# Side-chain replacements in a minibinder against a Synechococcales nucleotidyltransferase

The site on this Synechococcales nucleotidyltransferase posed a problem of mixed chemistry. Its largely helical surface placed nonpolar side chains among acidic and basic ones, so a binder had to cover greasy patches while accommodating charges that are costly to remove from water.

Target sequence: MTDGSSPLLDDLLAALERDSSKSQPLLQDPSQVDSELGRDLLDVICMQFLAIGEALKRFERQWPGLLQAEFPSVDWKGAMGFRDVIAHQYFDLDSEQVLLICEQSLPQRIAAVRALRQSQ

Starting minibinder, 93 residues: MTKEKLDELKEEILSAMVDMSLDKLKEVYEKMKSYVEAGEGEELKEVVDDLKEFIEEAKELAEKRGIKIQRPPLELFFYKGNPLDELEEIENQ

Here is the predicted structure of the unmutated complex.
Amino acid sequence: MTDGSSPLLDDLLAALERDSSKSQPLLQDPSQVDSELGRDLLDVICMQFLAIGEALKRFERQWPGLLQAEFPSVDWKGAMGFRDVIAHQYFDLDSEQVLLICEQSLPQRIAAVRALRQSQ
Amino acid sequence: MTKEKLDELKEEILSAMVDMSLDKLKEVYEKMKSYVEAGEGEELKEVVDDLKEFIEEAKELAEKRGIKIQRPPLELFFYKGNPLDELEEIENQ
Repeated sequence: MTDGSSPLLDDLLAALERDSSKSQPLLQDPSQVDSELGRDLLDVICMQFLAIGEALKRFERQWPGLLQAEFPSVDWKGAMGFRDVIAHQYFDLDSEQVLLICEQSLPQRIAAVRALRQSQ
Repeated sequence: MTKEKLDELKEEILSAMVDMSLDKLKEVYEKMKSYVEAGEGEELKEVVDDLKEFIEEAKELAEKRGIKIQRPPLELFFYKGNPLDELEEIENQ
């Protein structure tokens, strides 16, 4: 698990944690999604989801099936596919969907990646 | 291009995305450009051209608004294609 996974897991965890931290102001006050600050936060959040998807794709190619076997409660295919959802939204981002993912899905993803990172 | 060099380029692009650093993306662009100029990376030419256009658009936007743009504009990754996907296509040829 240690042979080439460490930089990839570092990037993945950093992106996941940034999504979590940057979403907090918008989860606490969703009306801010239309503000200049909210748009900047959403841009960061979306960029990190693109990076998360890419990192997950690379991890899956290196270690096929590992994520699903070790953490079966997490929808890893959905996490990888969310990158495509965001990439196809043409400046008309569904901020409610993005924030829902941050609120309800990120904690399990972060916990899983932290556990993988520690088992190195 | 060797597989090891392609993997290194993909790691550097991913790192630039995670850090949201236009400067890091510019560094990867210069590295790929040097491979093309040295004759070692003919297959990278389209990726280099796409990144060059990306970087120039970010620079022009910063000049027009009188601000620093330190992170890549999100729209360019959607519109011009993800450079990681382009490098992966090259690797799979």

All structures and binding outcomes described here were computed, and none was measured. Each step altered the current lead, meaning the best design up to that point.

## 1. F77W

Binder F77, in helix 4, rested against target M47. Replacing it with tryptophan left predicted affinity about the same, and F77 was retained. The larger ring reached target L50 as well as M47, suggesting that there was room for extra bulk but little reward for it.

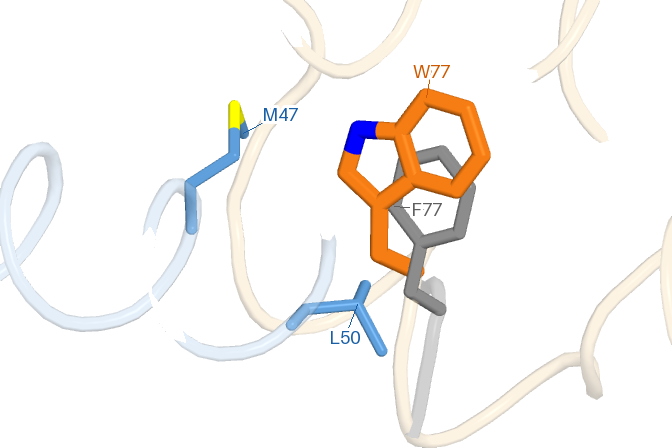
F77W beside target M47 and L50, with the old side chain in gray, the new one in orange and target residues in blue. Dashes in these pictures mark polar contacts in a single prediction; the text counts only contacts that most of the models share.

## 2. M20V and F78W

Binder M20 lay in a loop against target V44 and M47, while F78 in helix 4 met target L50, I86 and A87. The double replacement ranked lower and was dropped. The variant could not be placed reliably on the target, so neither the shorter valine nor the bulkier tryptophan could be singled out.

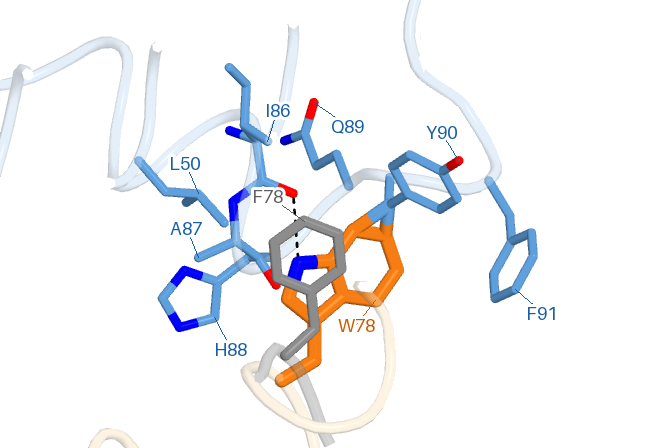
F78W with target L50 and the stretch from I86 to F91.

## 3. K10A

In helix 1, binder K10 held its positive charge near target R58 and R61. With alanine there, predicted affinity rose sharply, and the variant became the current lead. A10 only grazed R58, but binder D7 and E91 both gained salt bridges to that arginine. Removing the lysine probably relieved repulsion and let the binder's acidic groups pair with this basic patch.

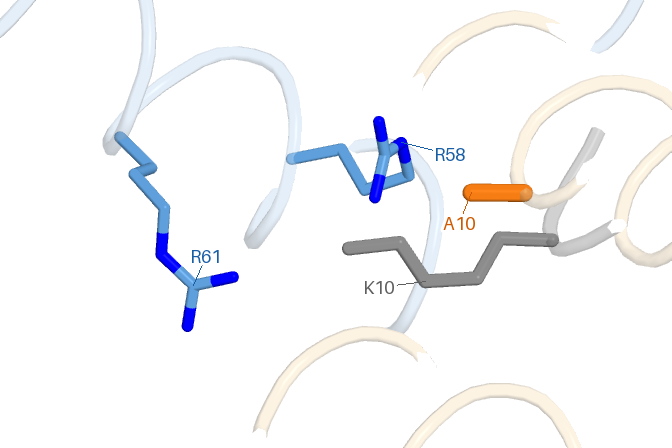
K10A near target R58 and R61.

## 4. E75M

Binder E75, in helix 4, leaned on target Y90 and formed a hydrogen bond with it. The methionine variant was predicted to bind far more weakly and was set aside. M75 still touched Y90, but without the hydrogen bond. Binder R71 also lost its salt bridge to target D40, and binder M20 and F77 parted from target R18 and L50, respectively. The cost may have come from this wider loosening.

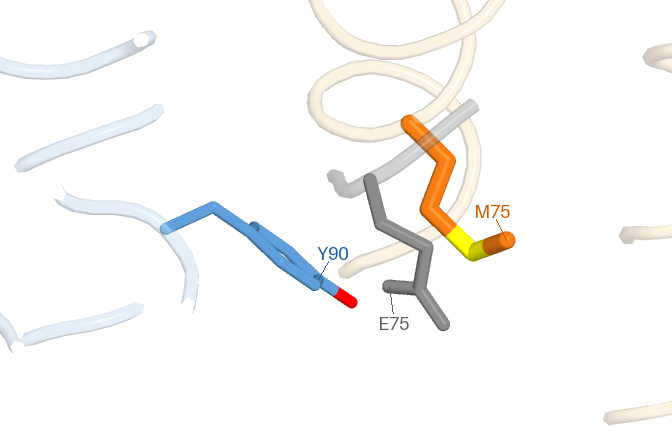
E75M beside target Y90.

## 5. Y79H

The binder loop residue Y79 contacted F91 in a target loop. Histidine in its place made no appreciable difference to the ranking, and the current lead stood. H79 had no lasting contact with the target, which implied that the aromatic contact with F91 contributed little.

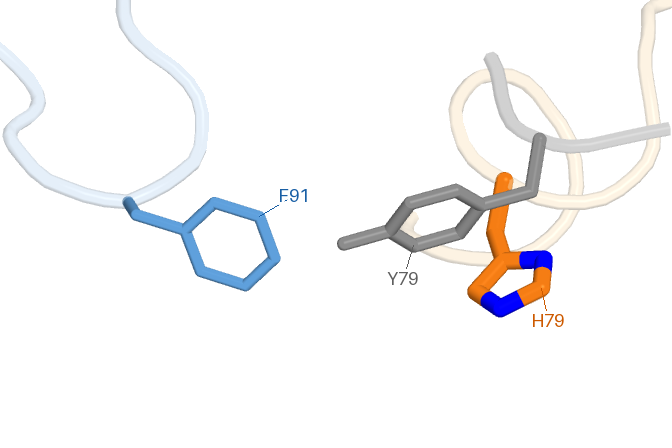
Y79H with target F91.

## 6. D7L

Binder D7, in helix 1, formed a salt bridge with target R58. Predicted affinity fell steeply when leucine replaced it, so D7 stayed. L7 made only glancing contact with R58. Although binder E88 gained packing against target R61, binder L74, E75 and Y79 lost interactions with the target loop at Y90 and F91. The charge pair probably helped to seat the whole binder, a role that a nonpolar side chain could not fill.

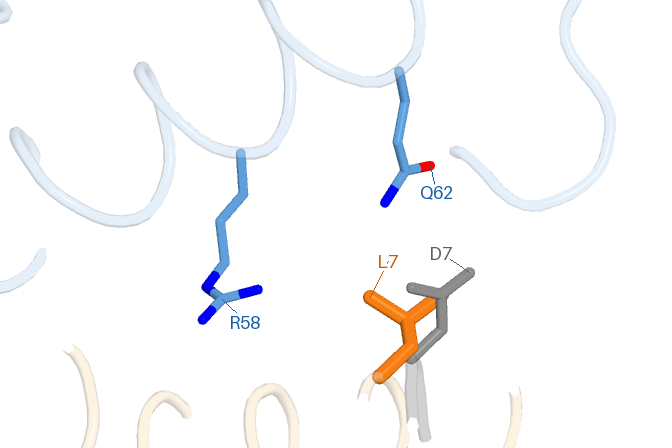
D7L near target R58 and Q62.

## 7. F78A and E88D

Binder F78 touched target L50, A87 and Y90, while E88 in helix 5 paired with target K57 and R58 near the like-charged E54. Shortening both left predicted affinity essentially level, and neither replacement was kept.

A78 touched A87 and made a backbone hydrogen bond to target R83, and D88 formed salt bridges with target K57, R58 and R61. Binder E75 and D85 lost their polar links to Y90 and R83, respectively. Gains and losses may have cancelled.

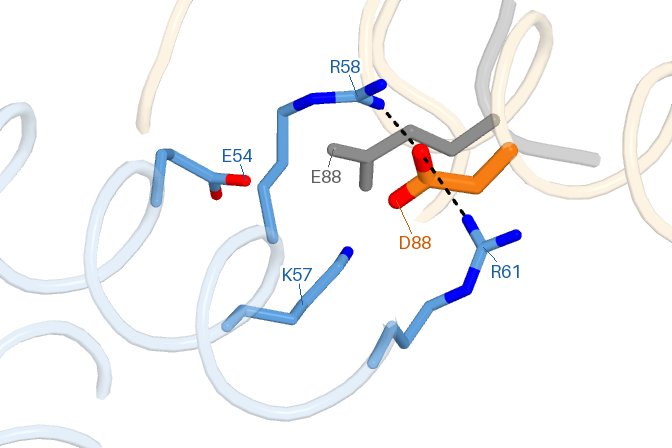
E88D among target E54, K57, R58 and R61.

## 8. R71K and P73F

In helix 4, binder R71 formed a salt bridge with target D40 and lay against M47, which binder P73 scarcely reached. Together, the replacements were predicted to strengthen binding, and both entered the current lead.

F73 now pressed on M47, as did binder M17, whereas K71 only brushed target D43 and Y90. Binder E75 left Y90, and binder E88 lost its bridge to target R58. Better burial of M47 plausibly outweighed these losses, although neither replacement was tested alone.

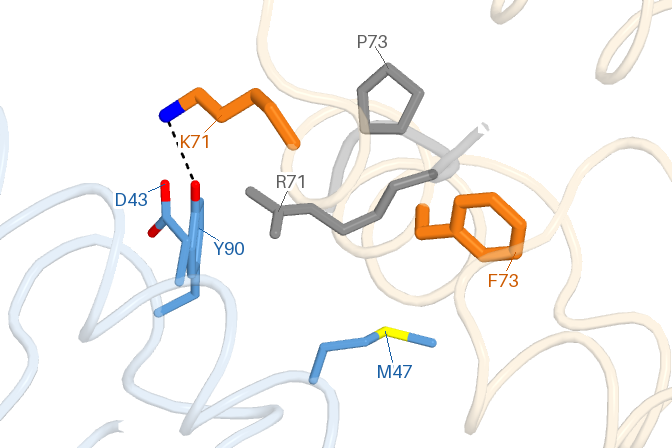
R71K and P73F with target D43, M47 and Y90, the old binder superimposed on the new pose.

## 9. M17F

Binder M17, in helix 1, was nestled against target M47 and A51. The phenylalanine variant ranked far lower and was discarded. F17 kept the contact with A51 but not M47, and the binder shifted on the target. A rigid ring probably could not fit the space occupied by the flexible methionine.

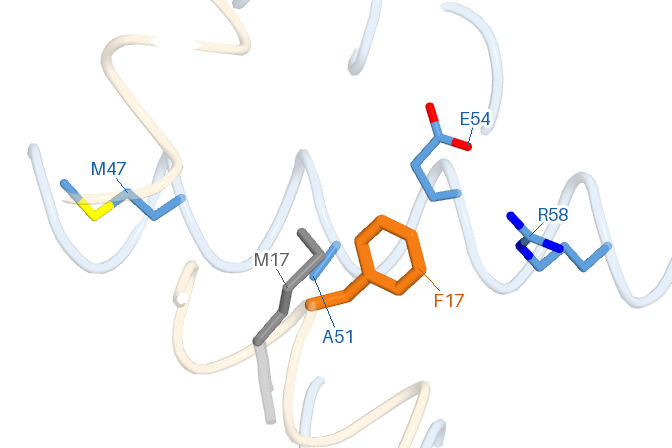
M17F among target M47, A51, E54 and R58.

## 10. M20Q

The binder's loop methionine, M20, covered target V44 and M47. Glutamine brought a large decrease in predicted affinity, so methionine remained. Q20 still touched M47 but no longer V44. Because the side chains are similar in length, the likely cause was the placement of a polar amide on a nonpolar surface.

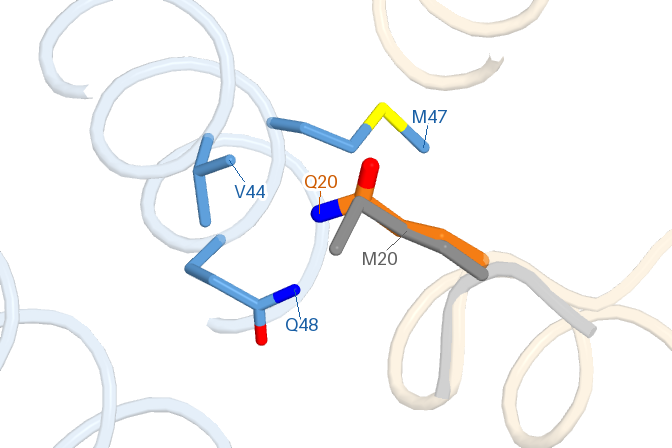
M20Q beside target V44, M47 and Q48.

## 11. V18Q

Binder V18, in helix 1, sat against target D11 and A15, with backbone hydrogen bonds to target R18 and Q48. Glutamine here was predicted to weaken binding greatly and was not adopted. No dependable bound arrangement emerged, leaving the new contacts unknown. A longer, polar side chain may have been a poor fit where the binder backbone approached the target so closely.

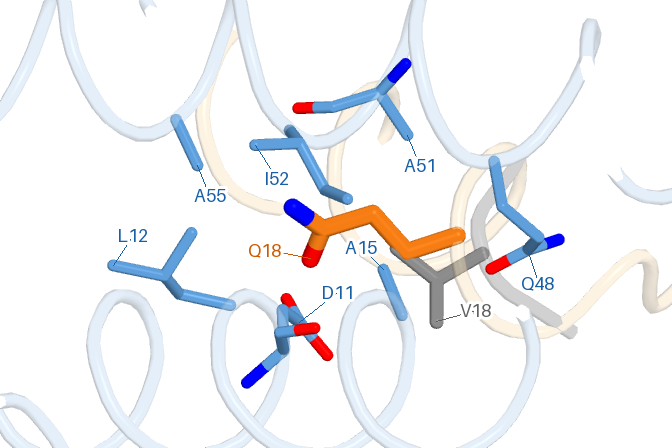
V18Q overlaid on the earlier design's pose, with target residues including D11, A15 and Q48.

## 12. F78M

In the current lead, binder F78 contacted target L50, I86, A87 and Y90. The methionine variant was predicted to bind more tightly and was carried forward.

M78 retained only A87 and Y90, but binder L74 now reached L50, and binder F77 gained a backbone hydrogen bond to target R83, which lost its salt bridge to binder D85. The slimmer side chain may have allowed helix 4 to settle more favorably.

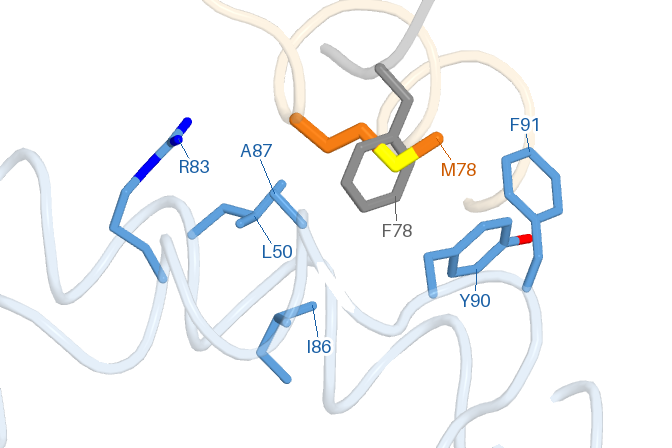
F78M with target L50, R83, I86, A87, Y90 and F91.

## 13. F73Y

The ring of binder F73 lay on target M47. Adding a hydroxyl lowered predicted affinity, and F73 was kept. Y73 still met M47. Elsewhere, target R61 exchanged its salt bridge with binder E88 for bridges with binder D7 and E91, and came near the like-charged binder K3. The contacts did not clearly explain the decline, though partial burial of the hydroxyl was one possibility.

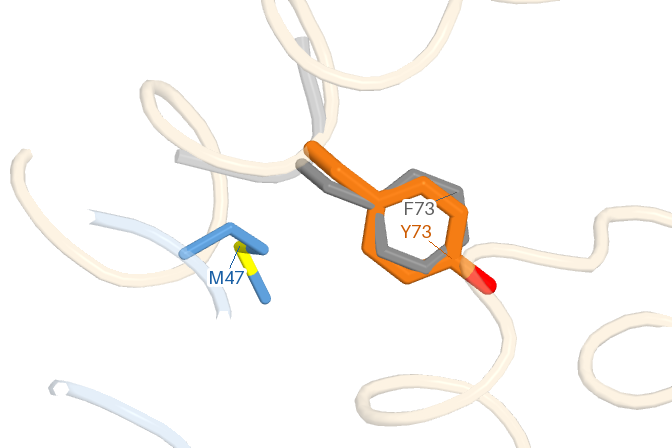
F73Y against target M47.

## 14. L74R and E88D

Binder L74, in helix 4, was surrounded by target D43, C46, M47, L50 and Y90, and binder E88 paired with target K57 and R61. With both replaced, predicted affinity fell a long way, and the current lead was unchanged.

The binder moved, and neither new residue held a stable contact. Binder Q70 lost its hydrogen bond to target D40, while binder E11 and L14 approached target D11. A charge in the largely nonpolar pocket was the likelier cause, since E88D had been tolerated alongside F78A in step 7, but L74R was not isolated.

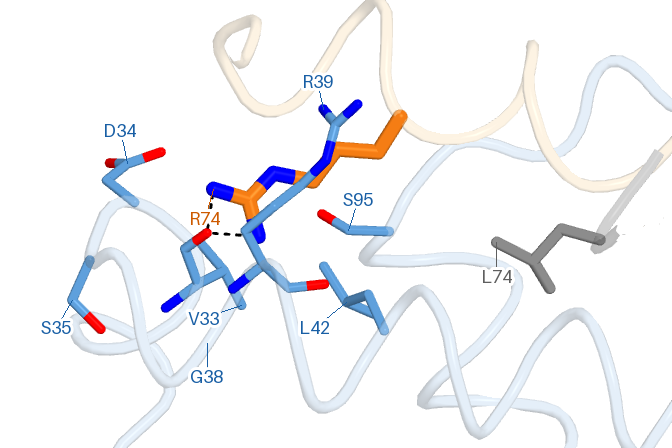
L74R with the old binder superimposed on the new pose, near target residues including D34, R39 and L42.

## 15. Q70D and E88Q

Binder Q70, in helix 4, hydrogen-bonded to the backbone of target D40 and touched D43 and V44, while binder E88 bridged to target K57 and R61. This pair of replacements ranked much lower and was rejected.

In the displaced complex, neither D70 nor Q88 engaged the target consistently. Binder K68, F73 and L74 also lost their respective interactions with target D40, M47 and L50. Either an added negative charge near the acidic residues or a missing one near the basic patch could have been responsible.

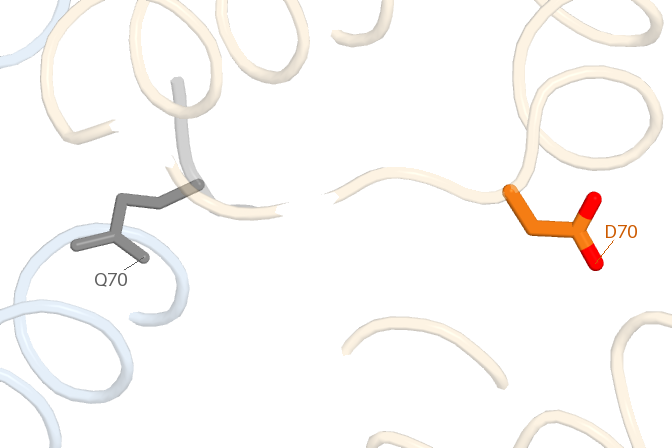
Q70D with the old binder superimposed on the new pose and no target residue near enough to draw.

## 16. K80E

Binder K80 occupied a loop and had no persistent partner on the target. Reversing its charge left the ranking about where it was, and lysine stayed. E80 was likewise unengaged, consistent with charge mattering little at a position outside the contact surface.

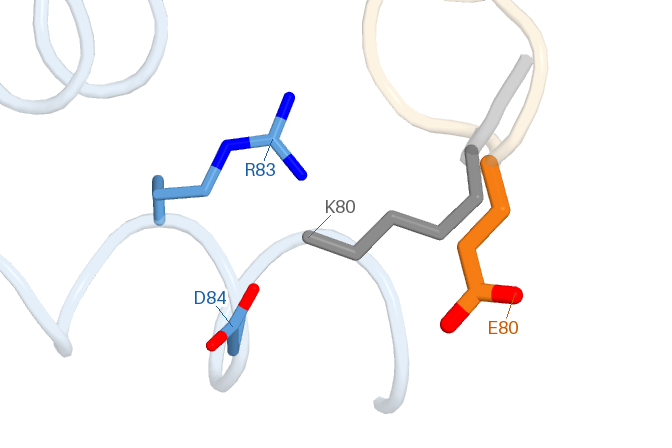
K80E with target R83 and D84.

## 17. D7E and L74F

Binder D7 paired with target R58, and binder L74 filled the pocket lined by target D43, C46, M47, L50 and Y90. Enlarging both decreased predicted affinity markedly, and neither replacement was retained.

E7 paired with target R61 instead, and F74 kept the pocket contacts except D43. Binder Q70 lost its hold on D43 and on the backbone of target D40. The ring may have pushed Q70 away, or the longer acid may have formed a less useful bridge; the effects could not be separated.

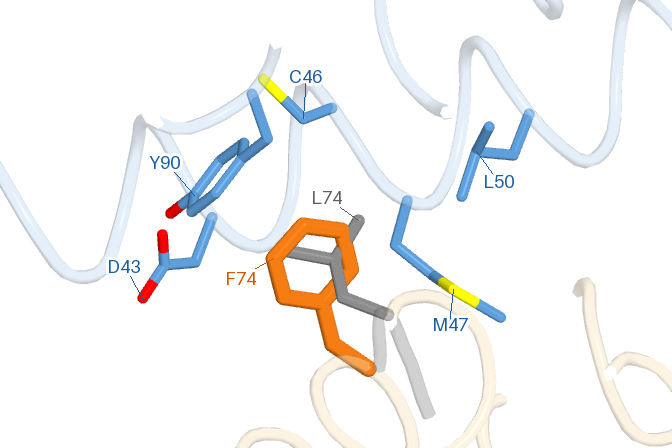
L74F among target D43, C46, M47, L50 and Y90.

## 18. F77Y

Binder F77 lay against target M47 and made a backbone hydrogen bond to target R83. The tyrosine variant was predicted to bind more weakly and was not kept. Y77 stayed on M47 but lost that hydrogen bond, while binder E91 gained a salt bridge to target R58. Since the larger tryptophan had been tolerated in an earlier lead, the hydroxyl seemed a more likely cause than size.

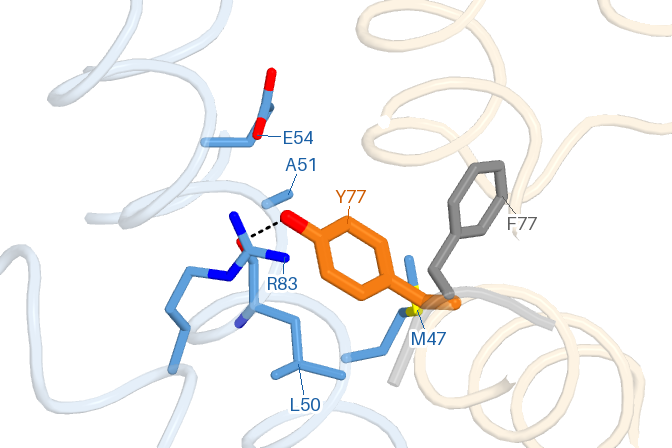
F77Y with target M47, L50, A51, E54 and R83.

## The best design and the preferences of the site

The design from step 12 ranked highest. It carried K10A, R71K, P73F and F78M, was predicted to bind far more tightly than the starting design, and had a confidently modelled interface.

Final sequence: MTKEKLDELAEEILSAMVDMSLDKLKEVYEKMKSYVEAGEGEELKEVVDDLKEFIEEAKELAEKRGIKIQKPFLELFMYKGNPLDELEEIENQ

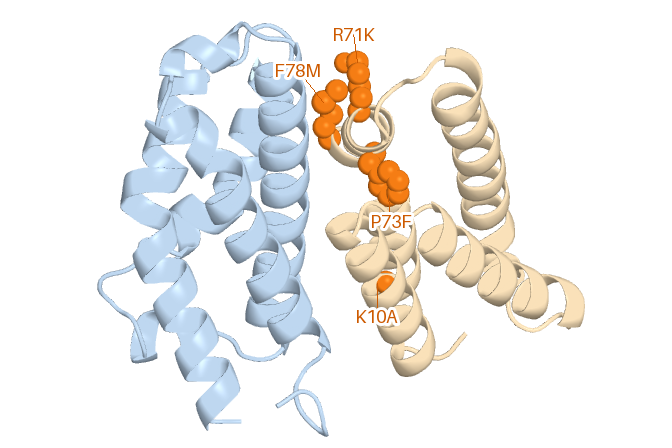
The whole final complex, with the target in pale blue, the binder in pale orange and side chains that differ from the start as orange spheres.

The predictions favored a nonpolar cover over target M47 and its neighbors V44, L50 and A51, supplied by binder M17, M20, F73, L74 and F77. Shape appeared to matter as well: flexible methionine suited binder positions 17, 20 and 78, compact valine suited 18, and phenylalanine outranked tyrosine at 73 and 77. Leucine remained the choice at 74, although its alternatives were tested only alongside other replacements.

Around this core, the predictions favored complementary charge. Binder D7 and an acidic residue at 88 faced the target's basic K57, R58 and R61, with a small neutral residue at position 10. At the acidic edge, binder K68 and Q70 held target D40. Glutamate was preferred to methionine at binder position 75 in an earlier lead, whereas loop positions 79 and 80 tolerated the replacements tried.

The features to avoid, on these predictions, were positive charge facing the basic patch, loss of the acid at binder position 7, polar groups on the nonpolar core, and a rigid ring at binder position 17.